Biochemist: A phenylalanine on one of the target's loops lies against this nanobody's framework, outside the usual binding loops. The target is a DUF6699 domain-containing protein from Tremellomycetes.

Target sequence: MALVPTGAPRDAAITIGPFKPSRPGYGPVLSYLQAAQLPTPLKIHPLLQLRTWDPKPYAKYLTWNTIEHPMFAAIWVDYDDTETVWIKERGQPATSPIVEELNLGHVETGWSIRVRNRMGITCEDVLFAIYDFFASPLYVDELGEMHPRAVRIMEQQYFEKRRMGFFDLMEGYRKSDALLGATYFDGIHNDPESVERLKVKYNYHSSNLLLLRLGNC

Starting nanobody: QVQLQESGGGLVQPGSSLRLSCAASGFIFKRDIMAWVRQAPGKGPEWVSSISYGGLMTWYATSVKGRFSISRDNPSKTLYLQMNSLRPEDSAVYYCARVVMSRDKFIVLYRGQGTQVTVSS

Predicted starting complex, target first:
């Protein structure tokens, strides 16, 4: 089923800030090493940012369950309680400056997701990297690192899905199954204190680390 | 925890209309794509219709397109299916479901107990 949104165009041109990837003169795409030497943290695209608790009028954010194909992600405006499609924003740079490599650290598991695009990472690249990562198999060593209680919960959830009878779940566990239902995109941030704390906690060695927050529905 | 309770089914004649409702609780309703799935006796489950988070986008199976209309009311956490011009082949148990959509298929995360729709003279 190839679905194409046909929603109201009133917010179709929603572009927050300077992210205009279709325009010449966006400046160079920074390599991994160049980005690592920046004096200040990367500025994250507004739609990817961790949602603030006190939104301004017309504040927009991405609403998406990360186990869904990214084409179904939508832009939500809480003030109006309206949904719009994200078409223009898909190709916009995920960060300013534009970079060719990012690492996303998932705060609850410590898993790291690499995002690469030599032409500059876009918002869509970030969504697909997250989607593809969590759709991949949960390997035996990763399962062995889980707390036994979490494994039991995951097994129960897996059985419940099989018992409902609408899909064949023969393929075993996916990484998303280990999230125990906390698969909903809440946003990305790079607060320096949080980044350093998680680098120590999970022994990350990478530069260009952004923190990925996923939540329960 | 998660609960989906369908209602509004019944026995009707061909050409009639019915409106199904589904009351949801135990999750943030507006963060999920919702769907109606049906299953007739002796058949596998059939996807009927899906609706995006805020209702901007709707999708329908070819067999019901033009006759059925899906809607949602996020404040009341309710999903609806308006079924018009009902045919005997629409007879099935109809399930409200939280779903994950892909390019060419869907996965049911959770479904309710269903409501029976029977179309016969």
């Amino acid at each position: 089923m190839a679905l194409v949104p046909t929603g109201a165009p009133r917010d179709a041109a929603i572009t927050i800030g300077p992210f205009k990837p279709s325009r010449p003169g966006y400046g160079p795409v920074l390599s991994y090493l160049q980005a690592a030497q920046l004096p200040t943290p990367l500025k994250i695209h507004p739609l990817l940012q961790l949602r603030t608790w006190d939104p301004k009028p017309y504040a927009k954010y991405l609403t998406w369950n990360t186990i869904e194909h990214p084409m179904f992600a939508a832009i939500w405006v809480d003030y109006d309680d309206t949904e719009t499609v994200w078409i223009k924003e898909r190709g916009q740079p995920a960060t300013s400056p534009i970079v060719e490599e990012l690492n996303l650290g998932h705060v609850e598991t410590g898993w790291s997701i690499r995002v690469r695009n030599r032409m500059g990472i876009t918002c869509e690249d970030v969504l697909f990297a997250i989607y593809d990562f969590f759709a991949s198999p949960l390997y035996v060593d990763e399962l062995g690192e889980m707390h036994p209680r979490a494994v039991r919960i995951m097994e129960q959830q897996y059985f419940e899905k099989r018992r409902m009878g609408f899909f064949d779940l023969m393929e075993g566990y996916r990484k998303s199954d280990a999230l125990l239902g906390a698969t909903y995109f809440d946003g990305i941030h790079n607060d320096p204190e949080s980044v350093e704390r998680l680098k120590v906690k999970y022994n990350y060695h990478s530069s260009n680390l952004l923190l990925l927050r996923l939540g329960n529905c | 925890q998660v609960q989906l309770q369908e209602s509004g089914g019944g026995l009707v004649q061909p050409g009639s209309s019915l409106r199904l409702s589904c009351a949801a609780s135990g999750f943030i309703f507006k963060r999920d794509i919702m769907a109606w799935v049906r299953q007739a006796p002796g058949k596998g489950p059939e996807w009927v219709s899906s609706i995006s988070y805020g209702g901007l986008m709707t999708w329908y199976a070819t067999s019901v397109k033009g006759r059925f209309s899906i809607s949602r009311d996020n404040p009341s956490k309710t999903l609806y299916l308006q079924m018009n011009s009902l045919r005997p082949e629409d007879s099935a148990v109809y399930y409200c479901a939280r779903v994950v959509m892909s390019r060419d298929k869907f996965i049911v995360l959770y479904r309710g107990q269903g409501t029976q729709v029977t179309v016969s003279s």

Structural biologist: That is the target's Phe166, numbering each chain sequentially without an antibody scheme. Every structure and effect we discuss is a prediction, and none rests on a binding measurement. Each candidate makes swaps in the working design, the best nanobody so far.

Biochemist: Take Y53K+M101K. In CDR2, Tyr53 touches the target's Thr63 and Ala74 and hydrogen-bonds to Glu68. In CDR3, Met101 meets target Phe72 and pairs backbones with His69.

Structural biologist: The pair is computed to be favorable and becomes the working design. Lys53 forms a salt bridge with Glu68 and a hydrogen bond to Phe72's backbone, while Lys101 keeps methionine's contacts. Charge pairing may outweigh some lost packing, though neither swap is isolated.

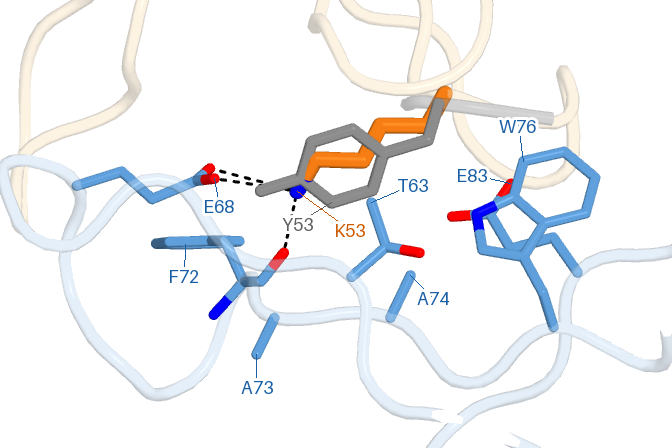
Y53K near target Thr63, Glu68 and Phe72, with the old side chain gray, the new one orange and target residues blue. Dashes in these pictures mark polar contacts in a single prediction; the text counts only contacts that most of the models share.

Biochemist: And K101R+R103P? Lys101 has those contacts, and Arg103 lies against target His69 and hydrogen-bonds to it.

Structural biologist: This is computed to be roughly neutral, so neither is kept. Arg101 preserves the backbone pairing, which needs no particular side chain, and Pro103 still touches His69. That may be why little changes.

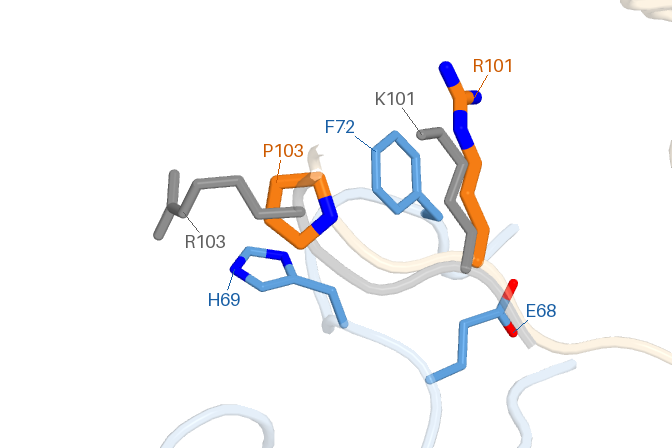
K101R+R103P beside target Glu68, His69 and Phe72.

Biochemist: In CDR1, Arg31 touches target Thr63 and Cys217, and Asp32 hydrogen-bonds to target Tyr184. What about R31M+D32V?

Structural biologist: It is computed to be unfavorable. Met31 keeps both contacts, but Val32 only grazes Tyr184 and Cys217. Valine's side chain cannot hydrogen-bond, which may contribute.

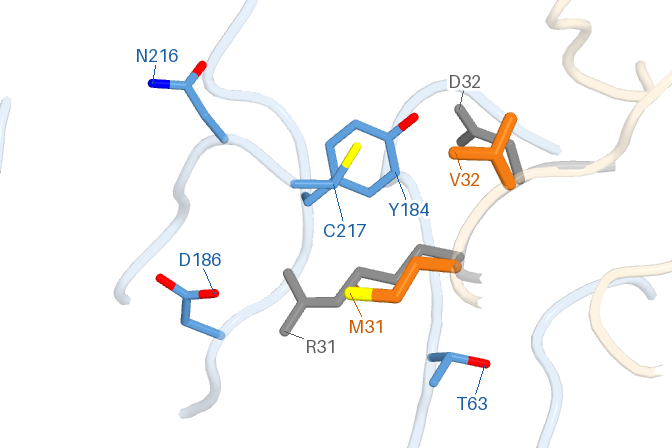
R31M+D32V with target Thr63, Tyr184 and Cys217.

Biochemist: What of I33M+R103P? Ile33 just brushes target Glu68, and Arg103 still bonds to His69.

Structural biologist: Together they are computed to be favorable, and both carry forward. Met33 reaches target Phe72, Pro103 stays against His69, and binder Val108 gains contact with target Met164. Flexible methionine may fit the aromatic ring well, but it is never tried alone.

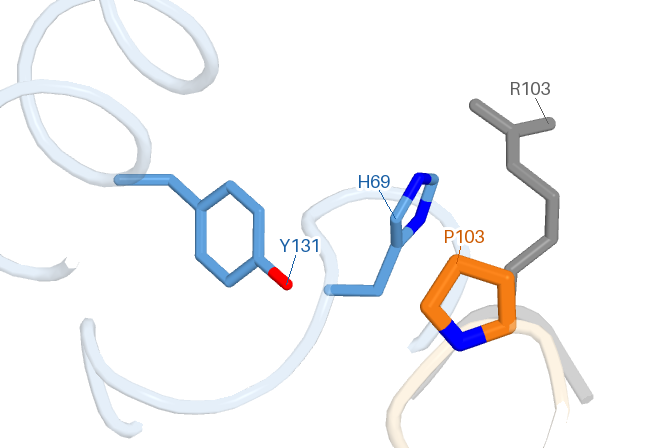
R103P near target His69 and Tyr131.

Biochemist: Consider V100P+L109A in CDR3. Val100 rests against target Asn65, Ile67 and Glu68, and Leu109 also meets Ile67.

Structural biologist: That is computed to be strongly unfavorable, with no reliable placement on the target. Proline may distort the loop, or alanine may leave Ile67 uncovered.

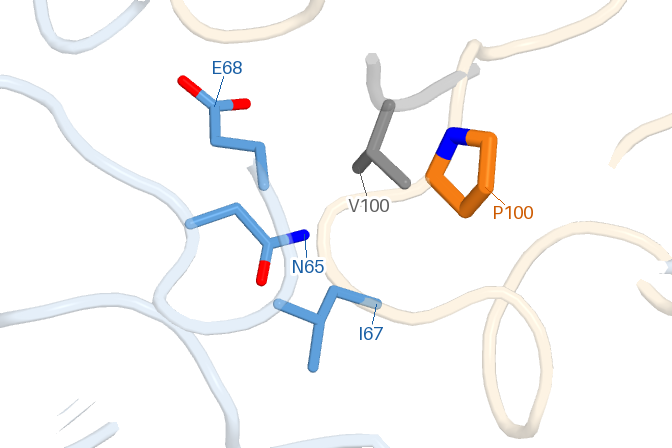
V100P laid onto the earlier design's pose, with target Asn65, Ile67 and Glu68.

Biochemist: How about K53D+L109I? Lys53 bridges to target Glu68, and Leu109 touches Ile67.

Structural biologist: This candidate is computed to be strongly unfavorable, and its contacts are too uncertain to read. Aspartate would face a glutamate, so repulsion is plausible, although Ile109 could contribute.

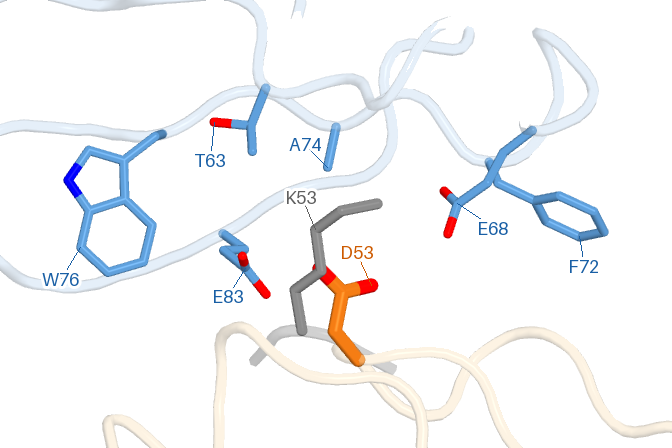
K53D among target Thr63, Glu68 and Phe72.

Biochemist: And D32N+L56I? Asp32 bonds to target Tyr184, while Leu56 in CDR2 skims target Glu83 and Val85.

Structural biologist: The combination is computed to be unfavorable. Asn32 keeps the bond and Ile56 settles against target Glu83 and Thr84, while binder Val108 loses Met164. Those contacts offer no clear explanation.

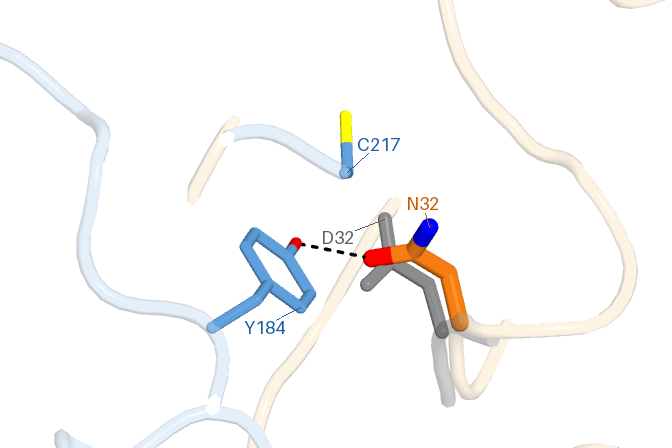
D32N beside target Tyr184 and Cys217.

Biochemist: Ile28 touches target Cys217, and Gly54's backbone hydrogen-bonds to target Glu83. What does I28F+G54Y do?

Structural biologist: It is computed to be strongly unfavorable, leaving no trustworthy binding arrangement. Either ring could crowd the interface, and the CDR2 turn may need glycine's flexibility.

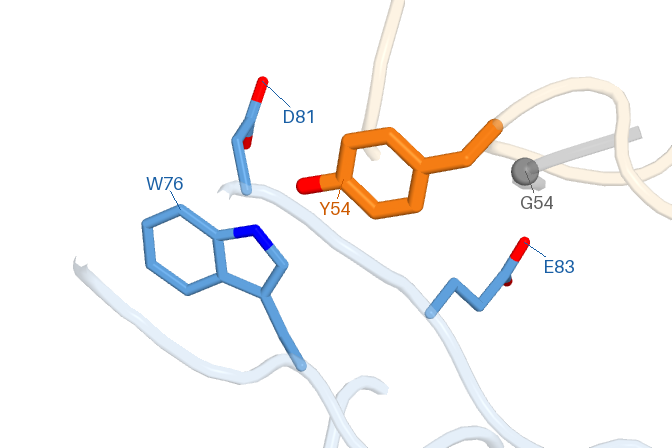
G54Y near target Trp76, Asp81 and Glu83.

Biochemist: What about D32S+G54D, changing the residues bonded to target Tyr184 and Glu83?

Structural biologist: These swaps are also computed to be strongly unfavorable, with the docking uncertain. Asp54 would put negative charge near Glu83. Both candidates lacking Gly54 fare badly, suggesting glycine matters, though each carries another swap.

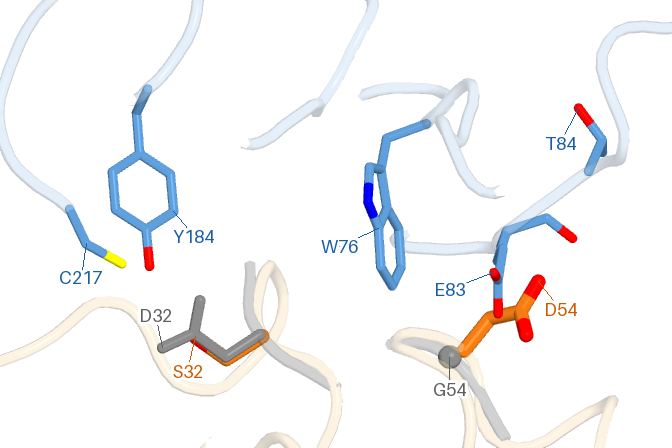
D32S+G54D laid onto the earlier design's pose, with target Glu83 and Tyr184.

Biochemist: And V100P+K105L? Val100 sits by target Ile67 and its neighbors, and Lys105 forms a salt bridge with target Asp168.

Structural biologist: The result is computed to be strongly unfavorable, and no dependable complex emerges. Leucine cannot make that bridge, but Pro100 might account for the drop by itself.

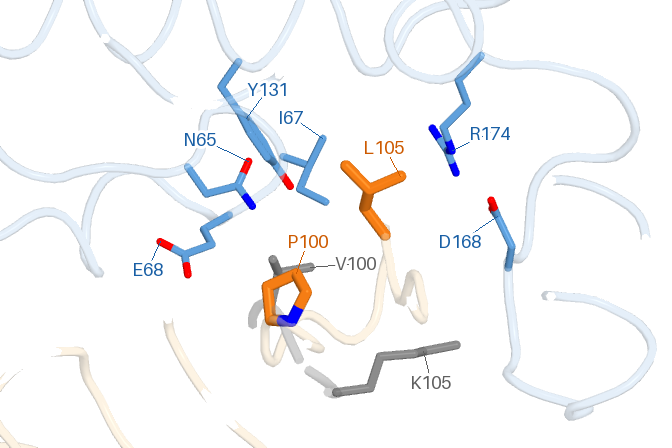
V100P+K105L with target Asn65, Ile67, Glu68 and Asp168.

Biochemist: Ser52 hydrogen-bonds to target Glu83, and Tyr110 lightly contacts target Met164. How does S52V+Y110G fare?

Structural biologist: It is computed to be unfavorable. Val52 has no lasting contact, and binder Gly55 loses its backbone bond to Glu83, while Gly110 stays marginal. I suspect the thinner hydrogen-bond network around that carboxylate.

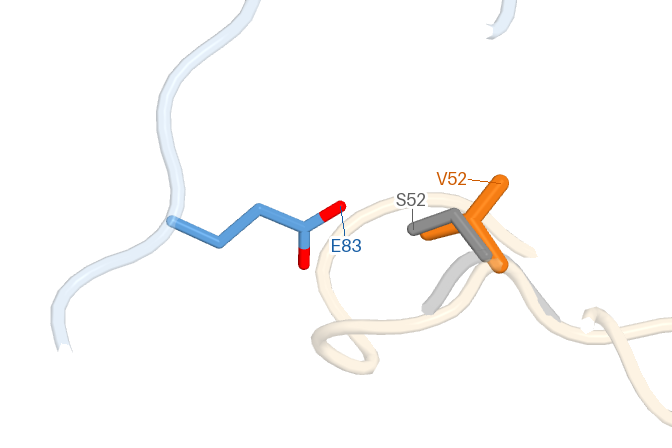
S52V beside target Glu83.

Biochemist: Take K30D+P103N. Lys30 lies along target Trp76 and pairs with target Asp81; Pro103 touches His69.

Structural biologist: This pair is computed to be strongly unfavorable, and the nanobody's position is unresolved. Asp30 might repel Asp81, and losing proline could loosen CDR3.

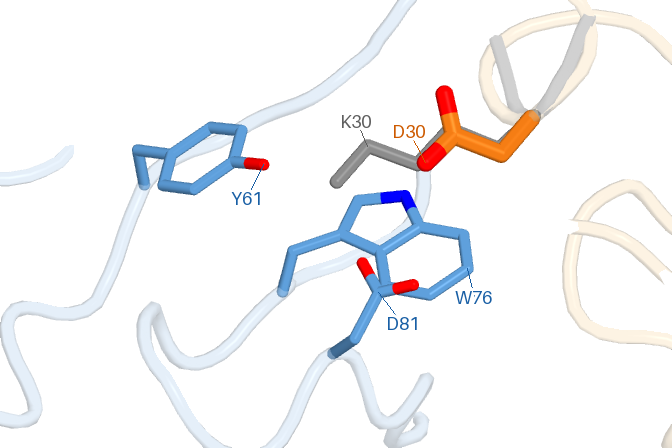
K30D laid onto the earlier design's pose, with target Tyr61, Trp76 and Asp81.

Biochemist: What of K53R+K101N? Lys53 engages target Thr63, Glu68 and Phe72's backbone, while Lys101 meets His69 and Phe72.

Structural biologist: That is computed to be unfavorable. Arg53 keeps only the Glu68 bridge, Asn101 retains its predecessor's contacts, and binder Lys105 loses its bridge to Asp168. Despite extra packing from binder Leu56 and Trp59, the lost polar contacts may dominate.

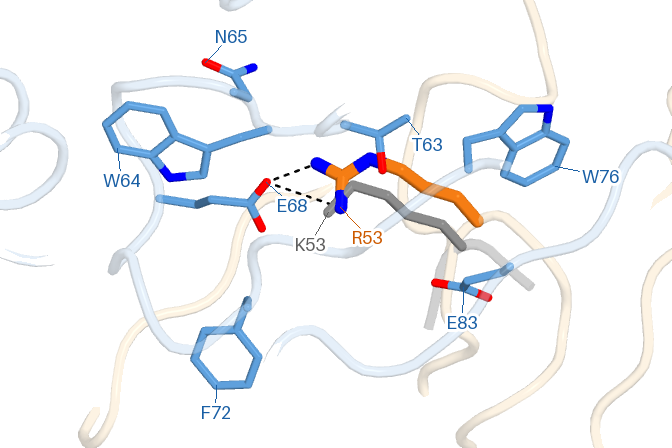
K53R among target Thr63, Glu68 and Phe72.

Biochemist: And L56A+V108L? Leu56 skims target Glu83 and Val85, and Val108 rests on target Met164 and Phe166.

Structural biologist: The candidate is computed to be strongly unfavorable. Ala56 hardly reaches Glu83, binder Gly55 loses its bond there, and Leu108 trades Met164 for target Phe167. Disturbing both patches may explain the cost.

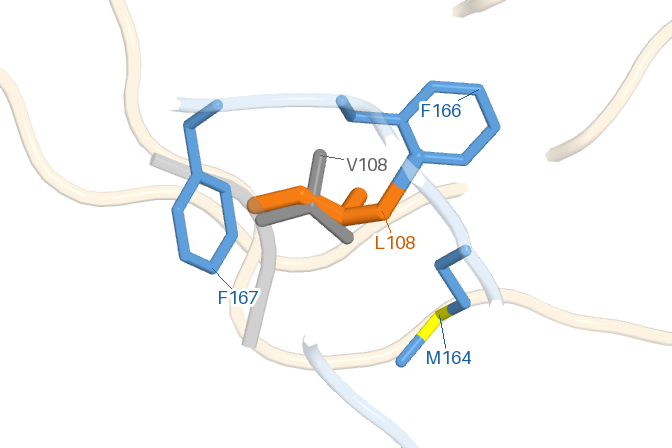
V108L against target Met164, Phe166 and Phe167.

Biochemist: How about I28V+V108P? Ile28 touches target Cys217, and Val108 has those same two partners.

Structural biologist: This is computed to be favorable and becomes the working design. Val28 keeps Cys217, while Pro108 holds Met164 and Phe166 and adds Phe167. Its compact ring may suit this hydrophobic patch, although Val28 could share the credit.

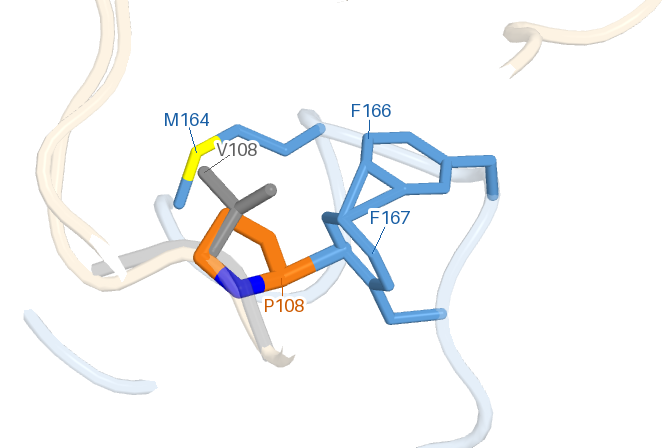
V108P against target Met164, Phe166 and Phe167.

Biochemist: And V100P+K101N? Val100 contacts target Asn65, Ile67 and Glu68, and Lys101 pairs backbones with His69.

Structural biologist: It is computed to be strongly unfavorable, without a credible bound structure. Every candidate with Pro100 ends this way, whatever its partner swap. Proline restricts the backbone and lacks an amide hydrogen, which may upset the neighboring pairing with His69.

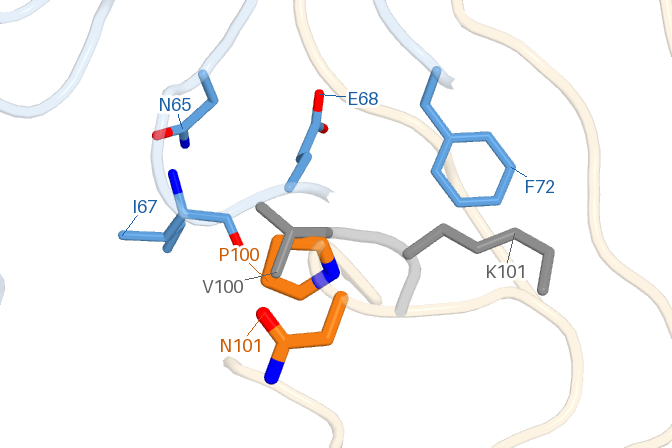
V100P+K101N near target Asn65, Ile67, Glu68 and Phe72.

Biochemist: Which design is best overall?

Structural biologist: The one carrying I28V+I33M+Y53K+M101K+R103P+V108P. It is computed to be far more favorable than the start, with a confidently predicted interface.

Final nanobody: QVQLQESGGGLVQPGSSLRLSCAASGFVFKRDMMAWVRQAPGKGPEWVSSISKGGLMTWYATSVKGRFSISRDNPSKTLYLQMNSLRPEDSAVYYCARVVKSPDKFIPLYRGQGTQVTVSS

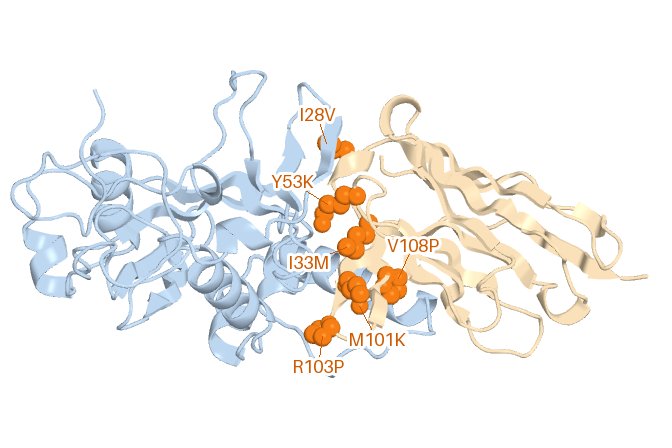
The final complex, with the target pale blue, the binder pale orange and side chains that differ from the start as orange spheres.

Biochemist: So what does this target want from a binder?

Structural biologist: The predictions favor lysines at binder positions 30, 53 and 105, facing target Asp81, Glu68 and Asp168. They favor keeping Ser52, Gly54 and Gly55 around target Glu83, Asp32 at target Tyr184, and Val100 beside the backbone pairing with target His69. Nonpolar contacts complete the modelled interface: Met33 on target Phe72, Pro103 on His69, and Pro108 with framework Val37, Pro45 and Trp47 around target Phe166.

Because the swaps come in pairs, individual preferences remain inferences. Still, the predictions argue against acidic residues at 30, 53 or 54, bulk at 54, losing the hydroxyl at 52, and proline at 100, even though proline is accommodated further along the same loop.